# Side-chain swaps in a minibinder against a bacterial cyclase

A phenylalanine on a β-strand marks the binding site of this bacterial cyclase, offering an aromatic surface beside accessible backbone groups and arginine-bearing helices. Here a 94-residue minibinder is varied against that site. All structures are models, and every effect on binding is predicted from them rather than measured.

Target sequence: MPYVLVRHKVTNYASWKTVFDQDGATRQANGSQGGRLFRNAQDPNEVVILLEWSDLEKARQFTQSQDLRETMRKAGVLDIPDIYFLEELEQVAM

Starting binder: NNGLSSAEKVALVIKKYKAILKEIAEKSGLELIFEFYRIFLENPENISIKALKKFQKKIIKQRNKEKSDVKFSAYLKADWGIASFIDELEEAMQ

Computed backbone of the complex, before any changes:
Amino acid sequence: MPYVLVRHKVTNYASWKTVFDQDGATRQANGSQGGRLFRNAQDPNEVVILLEWSDLEKARQFTQSQDLRETMRKAGVLDIPDIYFLEELEQVAM
Amino acid sequence: NNGLSSAEKVALVIKKYKAILKEIAEKSGLELIFEFYRIFLENPENISIKALKKFQKKIIKQRNKEKSDVKFSAYLKADWGIASFIDELEEAMQ
């Protein structure tokens, strides 16, 4: 299963989350299968998003889109995002 | 912005992005990204919006051809960083 991991800082988590949720239909239309949202325990305005994708090429095309860049600006993303394309190797036992 | 001239605002933007784009280039290890940094951030007299956009197109073309996910991510971050630099320069010049 292809995954995309995104890390960036935001001006305000609640404001960012509203825009992030509103963009959910767009992500789904572009191949996102959902995922998990995390926040740095020592910096409440640094978010990490792990999203499953149906196809890695669709993920690459979405992450390079001007629409996504504009959405992130609207959402209050402060820094230059880190975006990683990942493949799951295994689920690790405790 | 607090009584600063346009030239002073531009100088602050260049200083900010010199640090940001140096880090992007170093972490990437990609010659095209280092070339951008050397041409513009080490030689600020070469900066114009037109010249930056022209070089940005070179980085976008390389990103679009890139088969390696690691290199694609690096070109993607460089594109986002340059776009942000251009936006802040345009704002400072107004």

The binder initially meets the target mainly through helix 4. Its F72 and L76 lie against that phenylalanine, target F85, while its S73 hydrogen-bonds to the strand backbone and its W80 reaches toward target M72. Binder D69, K77, D79 and D87 form salt bridges with target R60, D82, R69 and R73, respectively. Each trial swaps binder residues and is compared with the baseline, the best design up to that point.

## 1. I20→F

With I20→F in helix 1, predicted binding is much weaker. The isoleucine only grazes target I80, whereas the phenylalanine rests against it. Closer nonpolar contact does not explain the loss, though the ring may be hard to accommodate within the binder. The baseline keeps I20.

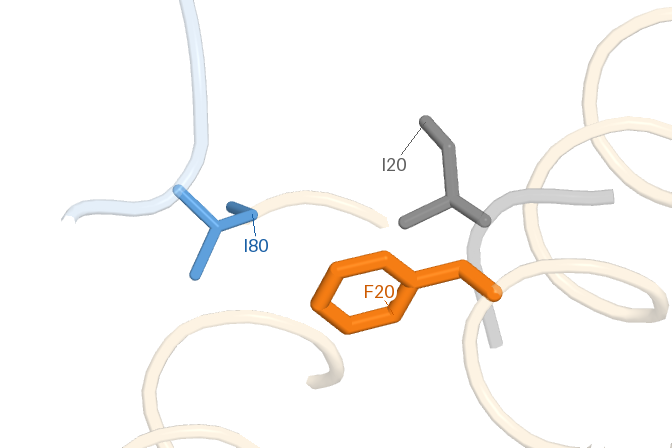
I20→F beside target I80, with the old side chain in gray, the new one in orange and the target in blue. Dashes in these pictures mark polar contacts in a single prediction; a bond that most other predictions lack is treated as absent in the text.

## 2. G81→A

The helix 4 swap G81→A leaves predicted binding about the same. Its added methyl group turns a marginal contact with target I80 into a fuller one. Although alanine generally suits helices better than glycine, no advantage emerges, and the swap is not kept.

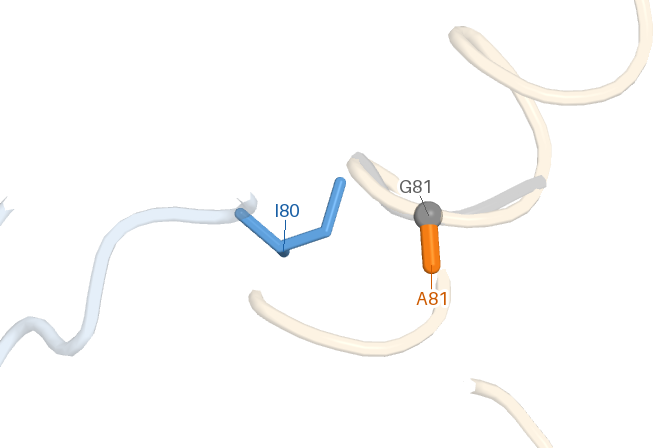
G81→A next to target I80.

## 3. D69→E and W80→H

Together, D69→E and W80→H in helix 4 roughly match the baseline in silico. Glutamate preserves the salt bridge to target R60 but loses contact with F85. Where tryptophan spans target L68, R69, M72 and P81, the smaller histidine retains R69 and hydrogen-bonds to the T63 backbone. Binder I24 and K77 also settle against target I80 and D82, respectively. Gains and losses may cancel, and neither swap is adopted.

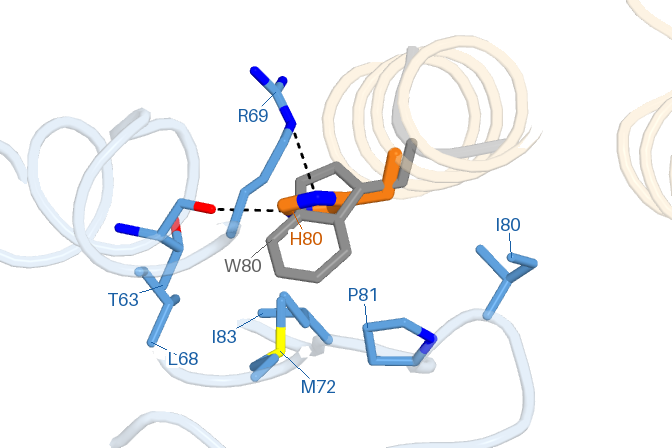
W80→H among target T63, L68, R69, M72, I80, P81 and I83.

## 4. K77→W

K77→W in helix 4 makes predicted binding far weaker. Lysine lies along target I80 and pairs its charged tip with target D82. Tryptophan is bulkier and cannot form that salt bridge, which may account for the loss, but the variant cannot be placed reliably on the target, so its contacts are unknown. Lysine stays.

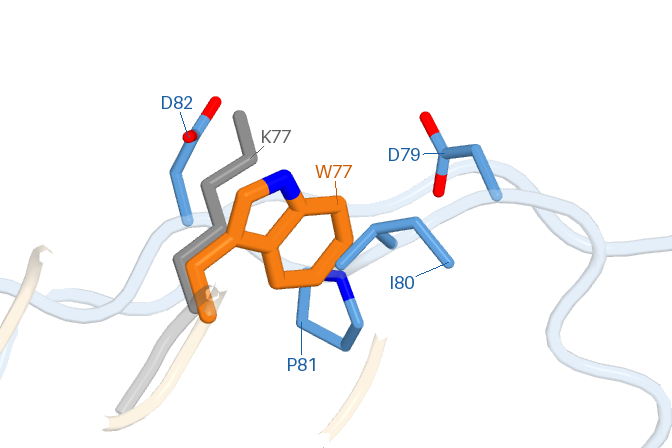
K77→W near target D79, I80, P81 and D82, with the variant superimposed on the earlier design's position.

## 5. F72→Y and S73→L

The variant carrying F72→Y and S73→L in helix 4 underperforms badly in silico. Tyrosine keeps the ring contacts with target R60 and F85 and adds hydrogen bonds to Q64 and the R60 backbone. Leucine trades serine's hydrogen bond to the target I83 backbone for nonpolar contact with I83, Y84 and F85, while binder L76 loses touch with target I83. Covering the strand without bonding to it may be costly, although this trial cannot separate the swaps. Both are dropped.

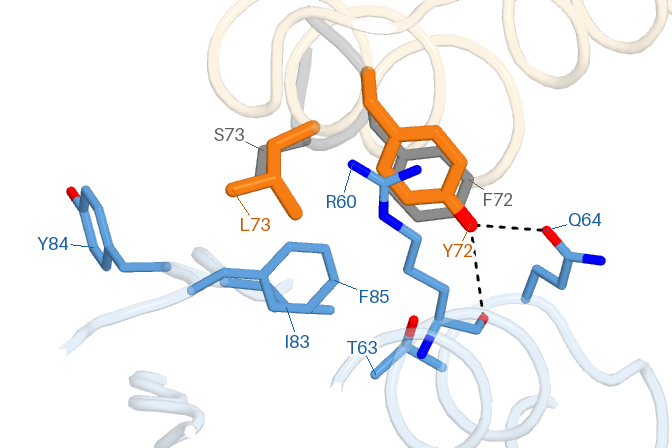
F72→Y and S73→L with target R60, T63, Q64, I83, Y84 and F85.

## 6. L76→R

Predicted binding is weaker after L76→R in helix 4. Leucine nestles among target T63, Q64, I83 and F85; arginine retains only I83 of these and hydrogen-bonds to the P81 backbone. Among other rearrangements, target R69 switches its salt bridge from binder D79 to D87, and binder E66 loses its backbone bond to target R60. A long, charged side chain probably fits this partly nonpolar recess poorly, and leucine is retained.

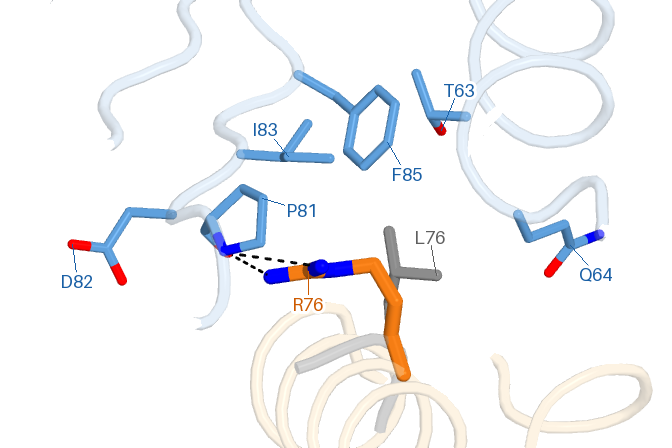
L76→R amid target T63, Q64, P81, D82, I83 and F85.

## 7. L41→F

L41→F in helix 2 has little effect on predicted binding. Neither side chain makes a persistent contact with the target, so the larger ring appears to add nothing to the interface. The baseline is unchanged.

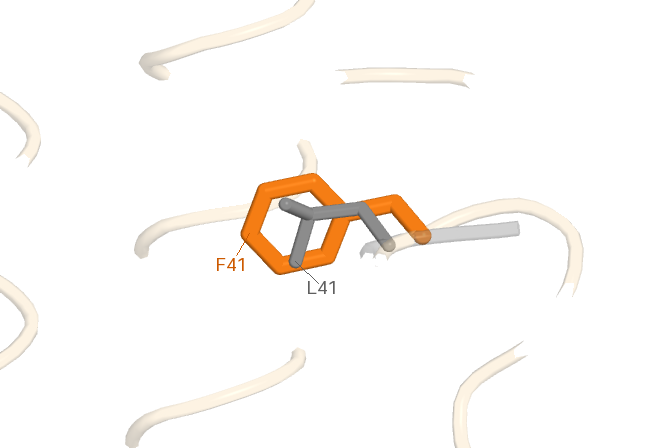
L41→F, with no target residue near enough to be drawn.

## 8. D69→S

With D69→S, early in helix 4, the design outperforms the baseline in silico. Aspartate forms a salt bridge with target R60 and touches F85, whereas serine merely brushes target L56 and F85. These contacts do not explain the gain. One possibility is that a small, neutral residue costs less to strip of water beside a nonpolar patch. S69 enters the baseline.

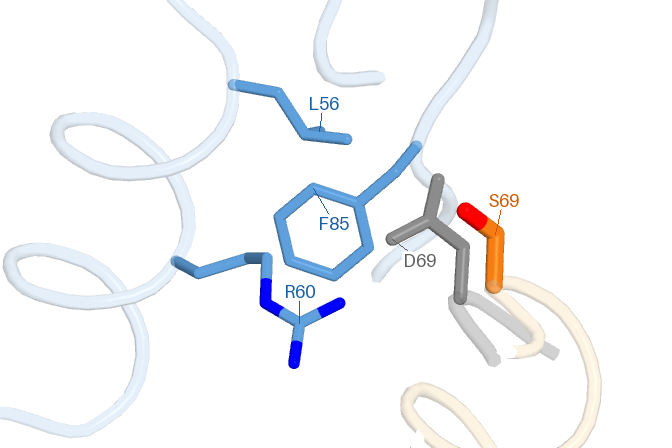
D69→S beside target L56, R60 and F85.

## 9. K67→W

K67→W, in the loop before helix 4, weakens predicted binding. Lysine scarcely reaches target R60. Tryptophan spreads over target E57, R60, Q61 and Q64, hydrogen-bonding to E57 and, through the backbone, to R60. Binder E91 gains a salt bridge to target R73, but binder E66 loses its backbone bond to target R60. The broader contact may fail to pay because a large ring covers polar groups that favor water. The swap is discarded.

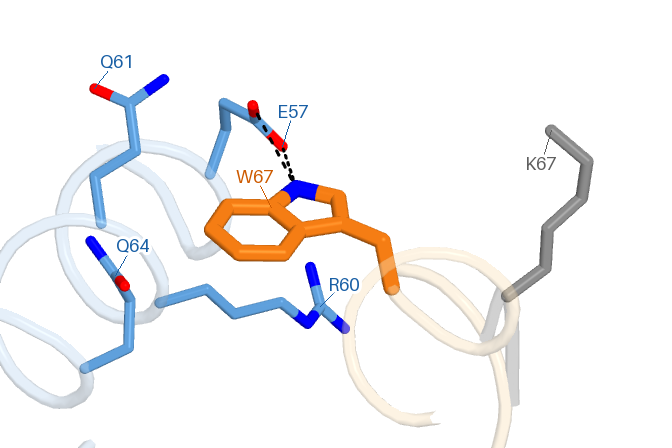
K67→W with target E57, R60, Q61 and Q64, the old binder overlaid on the new placement.

## 10. E66→Y

In the same loop, E66→Y underperforms in silico. The backbone hydrogen bond to target R60 disappears, and tyrosine finds no lasting contact. Elsewhere, binder K67 gains a salt bridge to target E57, and binder I24 and W80 meet target I80, without making up the difference. Because the lost bond involves backbone, the swap may act by reshaping the loop. E66 remains.

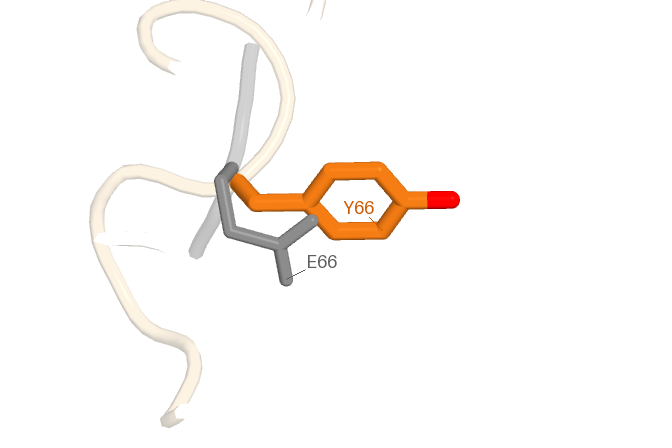
E66→Y, with no target residue within drawing distance.

## 11. W80→Y

Predicted binding is stronger with W80→Y in helix 4. Tyrosine gives up tryptophan's contact with target L68, keeps R69, M72 and P81, adds I83 and hydrogen-bonds to the T63 backbone. Histidine makes that bond in trial 3, alongside another swap, but lacks the contacts with target M72 and P81. Tyrosine may therefore benefit from combining a polar tip with enough ring surface to cover the nonpolar residues. Y80 is carried forward with S69.

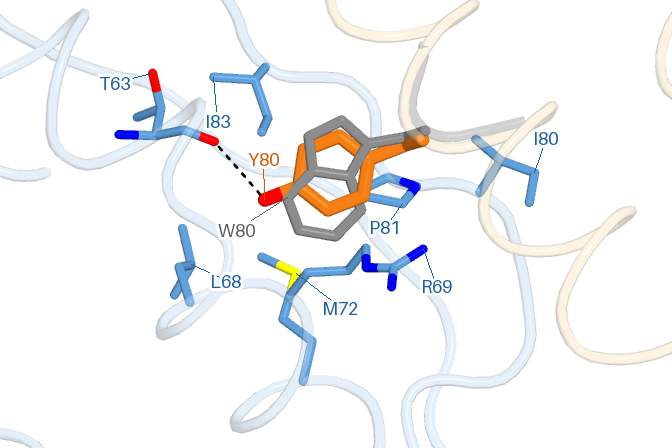
W80→Y surrounded by target T63, L68, R69, M72, I80, P81 and I83.

## 12. R63→M and K67→E

Pairing R63→M in helix 3 with K67→E in the loop strengthens predicted binding. Methionine stays against target Q64 without arginine's hydrogen bond, and binder N64 now bonds to that glutamine. Binder position 67 keeps the backbone bond to target R60 that it has in the current baseline. Binder K77 gains contact with target P81, and binder D79 recovers its salt bridge to target R69. Reducing positive charge near the target's arginines plausibly helps, but neither swap can be credited alone. Both join the baseline.

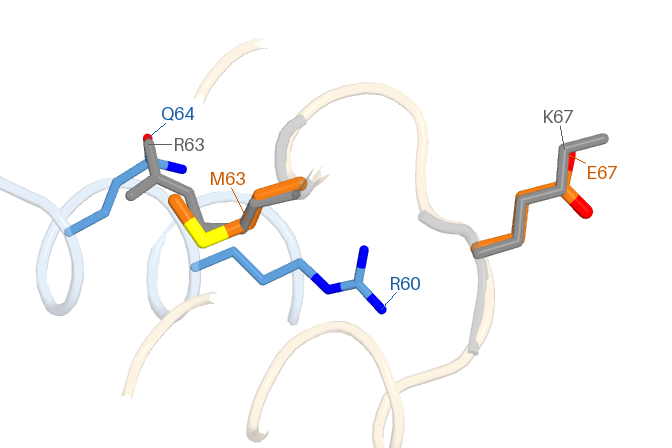
R63→M and K67→E near target R60 and Q64.

## 13. L76→F

L76→F underperforms by a wide margin in silico. Phenylalanine keeps target T63 and I83 but exchanges Q64 and F85 for P81. Despite new contacts around target I80 and D82, the baseline's hydrogen bonds from binder N64 to target Q64 and from binder S69 to target R60 are lost. The rigid ring seems unable to sit where leucine does, and the baseline stands.

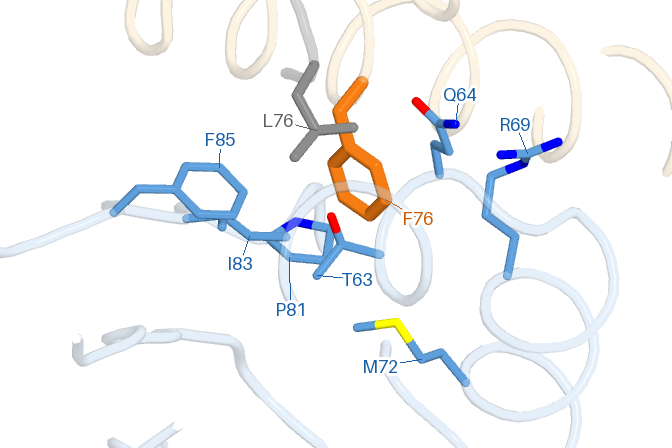
L76→F among target T63, Q64, R69, M72, P81, I83 and F85.

## 14. L76→W

At the same position, L76→W gives weaker predicted binding. Tryptophan touches target T63, P81 and I83, leaving Q64 and F85. It hydrogen-bonds to the target T63 backbone, while binder Y80 loses both that bond and its contact with target I83. Arginine, phenylalanine and tryptophan all forfeit target Q64 and F85, suggesting that leucine's size and branched shape matter here. L76 is kept.

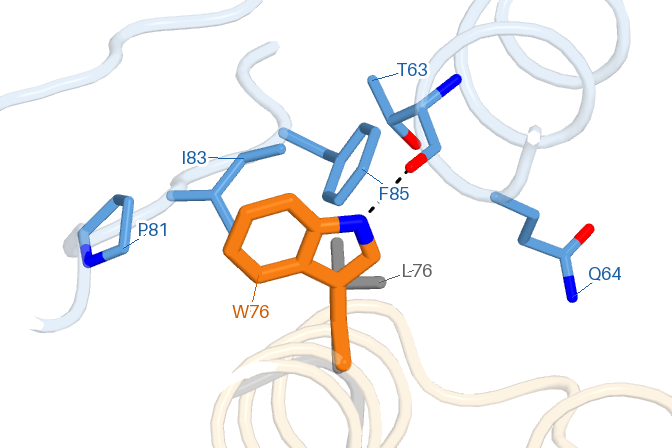
L76→W with target T63, Q64, P81, I83 and F85.

## 15. F72→V

After F72→V, predicted binding is far weaker. Phenylalanine lies against target R60 and F85, whereas the short valine holds no stable contact. The binder shifts, its M63 and N64 parting from target Q64 and its E66 from target R60, while new contacts arise at target I80, D82 and Y84. The ring probably helps set the binder's overall position, and it stays in the baseline.

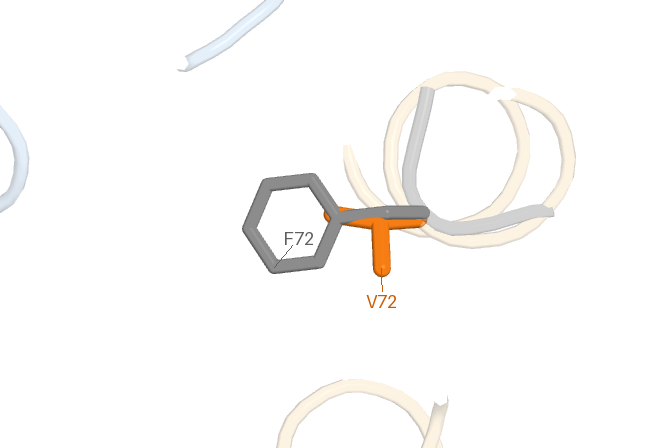
F72→V with the old binder overlaid on the new placement and no target residue close enough to show.

## 16. S84→A

S84→A in helix 4 performs on a par with the baseline in silico. Both residues only skim target I80, so the hydroxyl appears to matter little. The swap is not taken up.

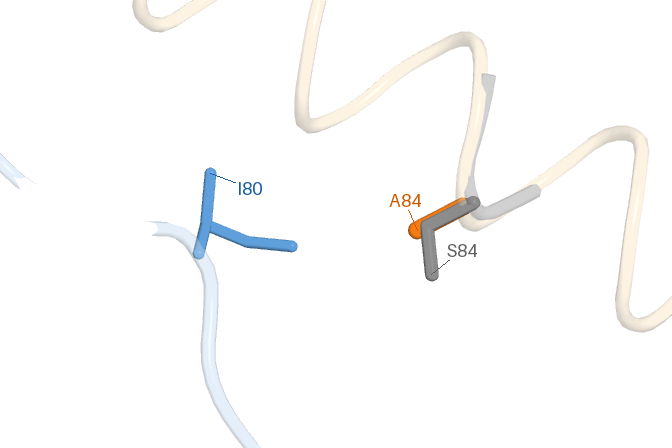
S84→A near target I80.

## 17. S73→L

On its own, S73→L makes predicted binding much weaker. As in trial 5, leucine covers target I83, Y84 and F85 at the expense of the hydrogen bond to the I83 backbone, and binder L76 loses target I83. Binder E67 and S69 also lose their bonds to target R60. This swap is thus sufficient for a large loss, probably because a small hydroxyl both satisfies the strand and lets the helix approach closely. Serine is retained.

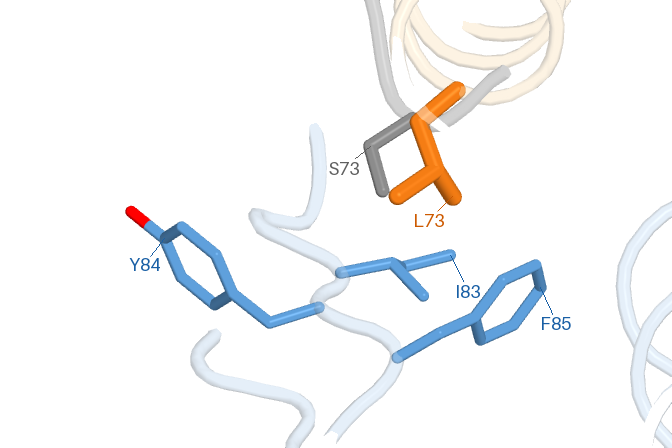
S73→L against target I83, Y84 and F85.

## 18. E67→W and F72→W

The combination of E67→W and F72→W falls far short of the baseline in silico. Binder W67 leans on target R60 in place of a backbone hydrogen bond, while binder W72 keeps target R60 and F85 and adds Q64. Binder E66 and S69 lose their bonds to target R60, and binder K77 leaves target P81. Added bulk may disrupt the polar network around the arginine, though each swap's share is unresolved. Neither is kept.

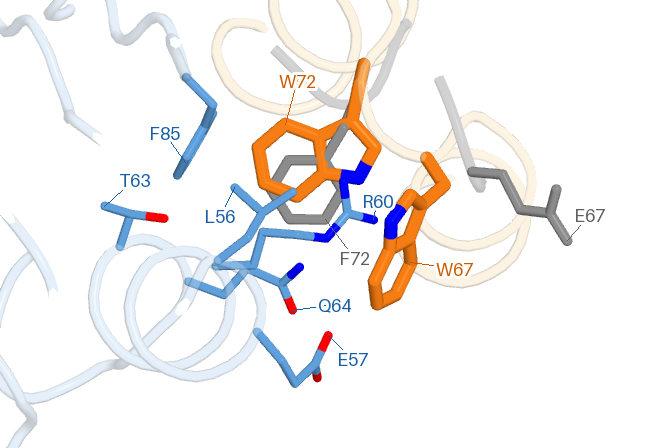
E67→W and F72→W with target L56, E57, R60, T63, Q64 and F85.

## 19. I60→V

Predicted binding is essentially unchanged by I60→V in helix 3. Either side chain makes only glancing contact with target Q64, consistent with a peripheral position that tolerates a slightly smaller residue. The baseline keeps isoleucine.

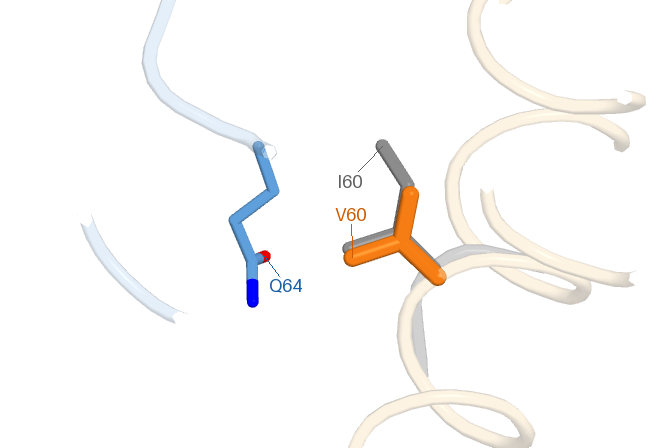
I60→V beside target Q64.

## The design and what the target asks of it

The best design overall carries R63→M, K67→E, D69→S and W80→Y. It far outperforms the starting binder in silico, and its interface is modelled with confidence.

Its sequence: NNGLSSAEKVALVIKKYKAILKEIAEKSGLELIFEFYRIFLENPENISIKALKKFQKKIIKQMNKEESSVKFSAYLKADYGIASFIDELEEAMQ

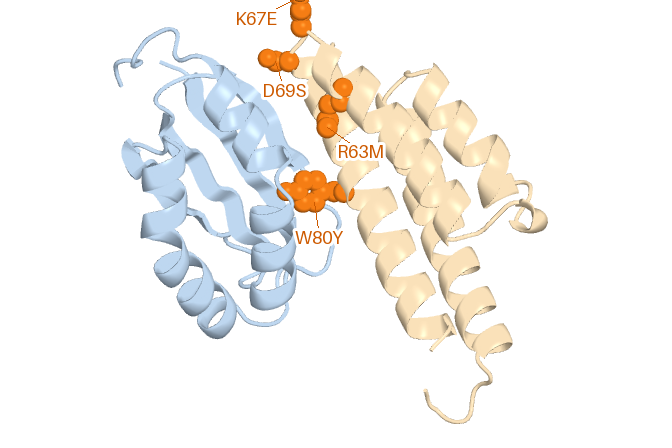
The whole final complex, with the target in pale blue, the binder in pale orange and side chains that differ from the start as orange spheres.

The predictions favor an interface carried by binder positions 72, 73, 76 and 80 on helix 4. Position 72 suits a phenylalanine against target R60 and F85, and position 73 a small hydroxyl that bonds to the target I83 backbone. At position 76, leucine is preferred between target T63, Q64, I83 and F85. At position 80, tyrosine joins ring contacts with a hydrogen bond to the target T63 backbone.

Around this core, the favored design pairs binder K77 with target D82, and binder D79 and D87 with target R69 and R73, although those acids are never varied. The predictions also favor serine over aspartate at binder position 69, a loop that keeps its backbone bonds to target R60, and methionine with glutamate, tested only together, in place of the basic residues at binder positions 63 and 67.

They argue against larger side chains at binder positions 73 and 76, a small one at 72, and the aromatic swaps tried at 20, 66, 67 and 77. Several of these add contacts yet weaken predicted binding, so this target appears to reward close fit and preserved hydrogen bonds more than extra bulk.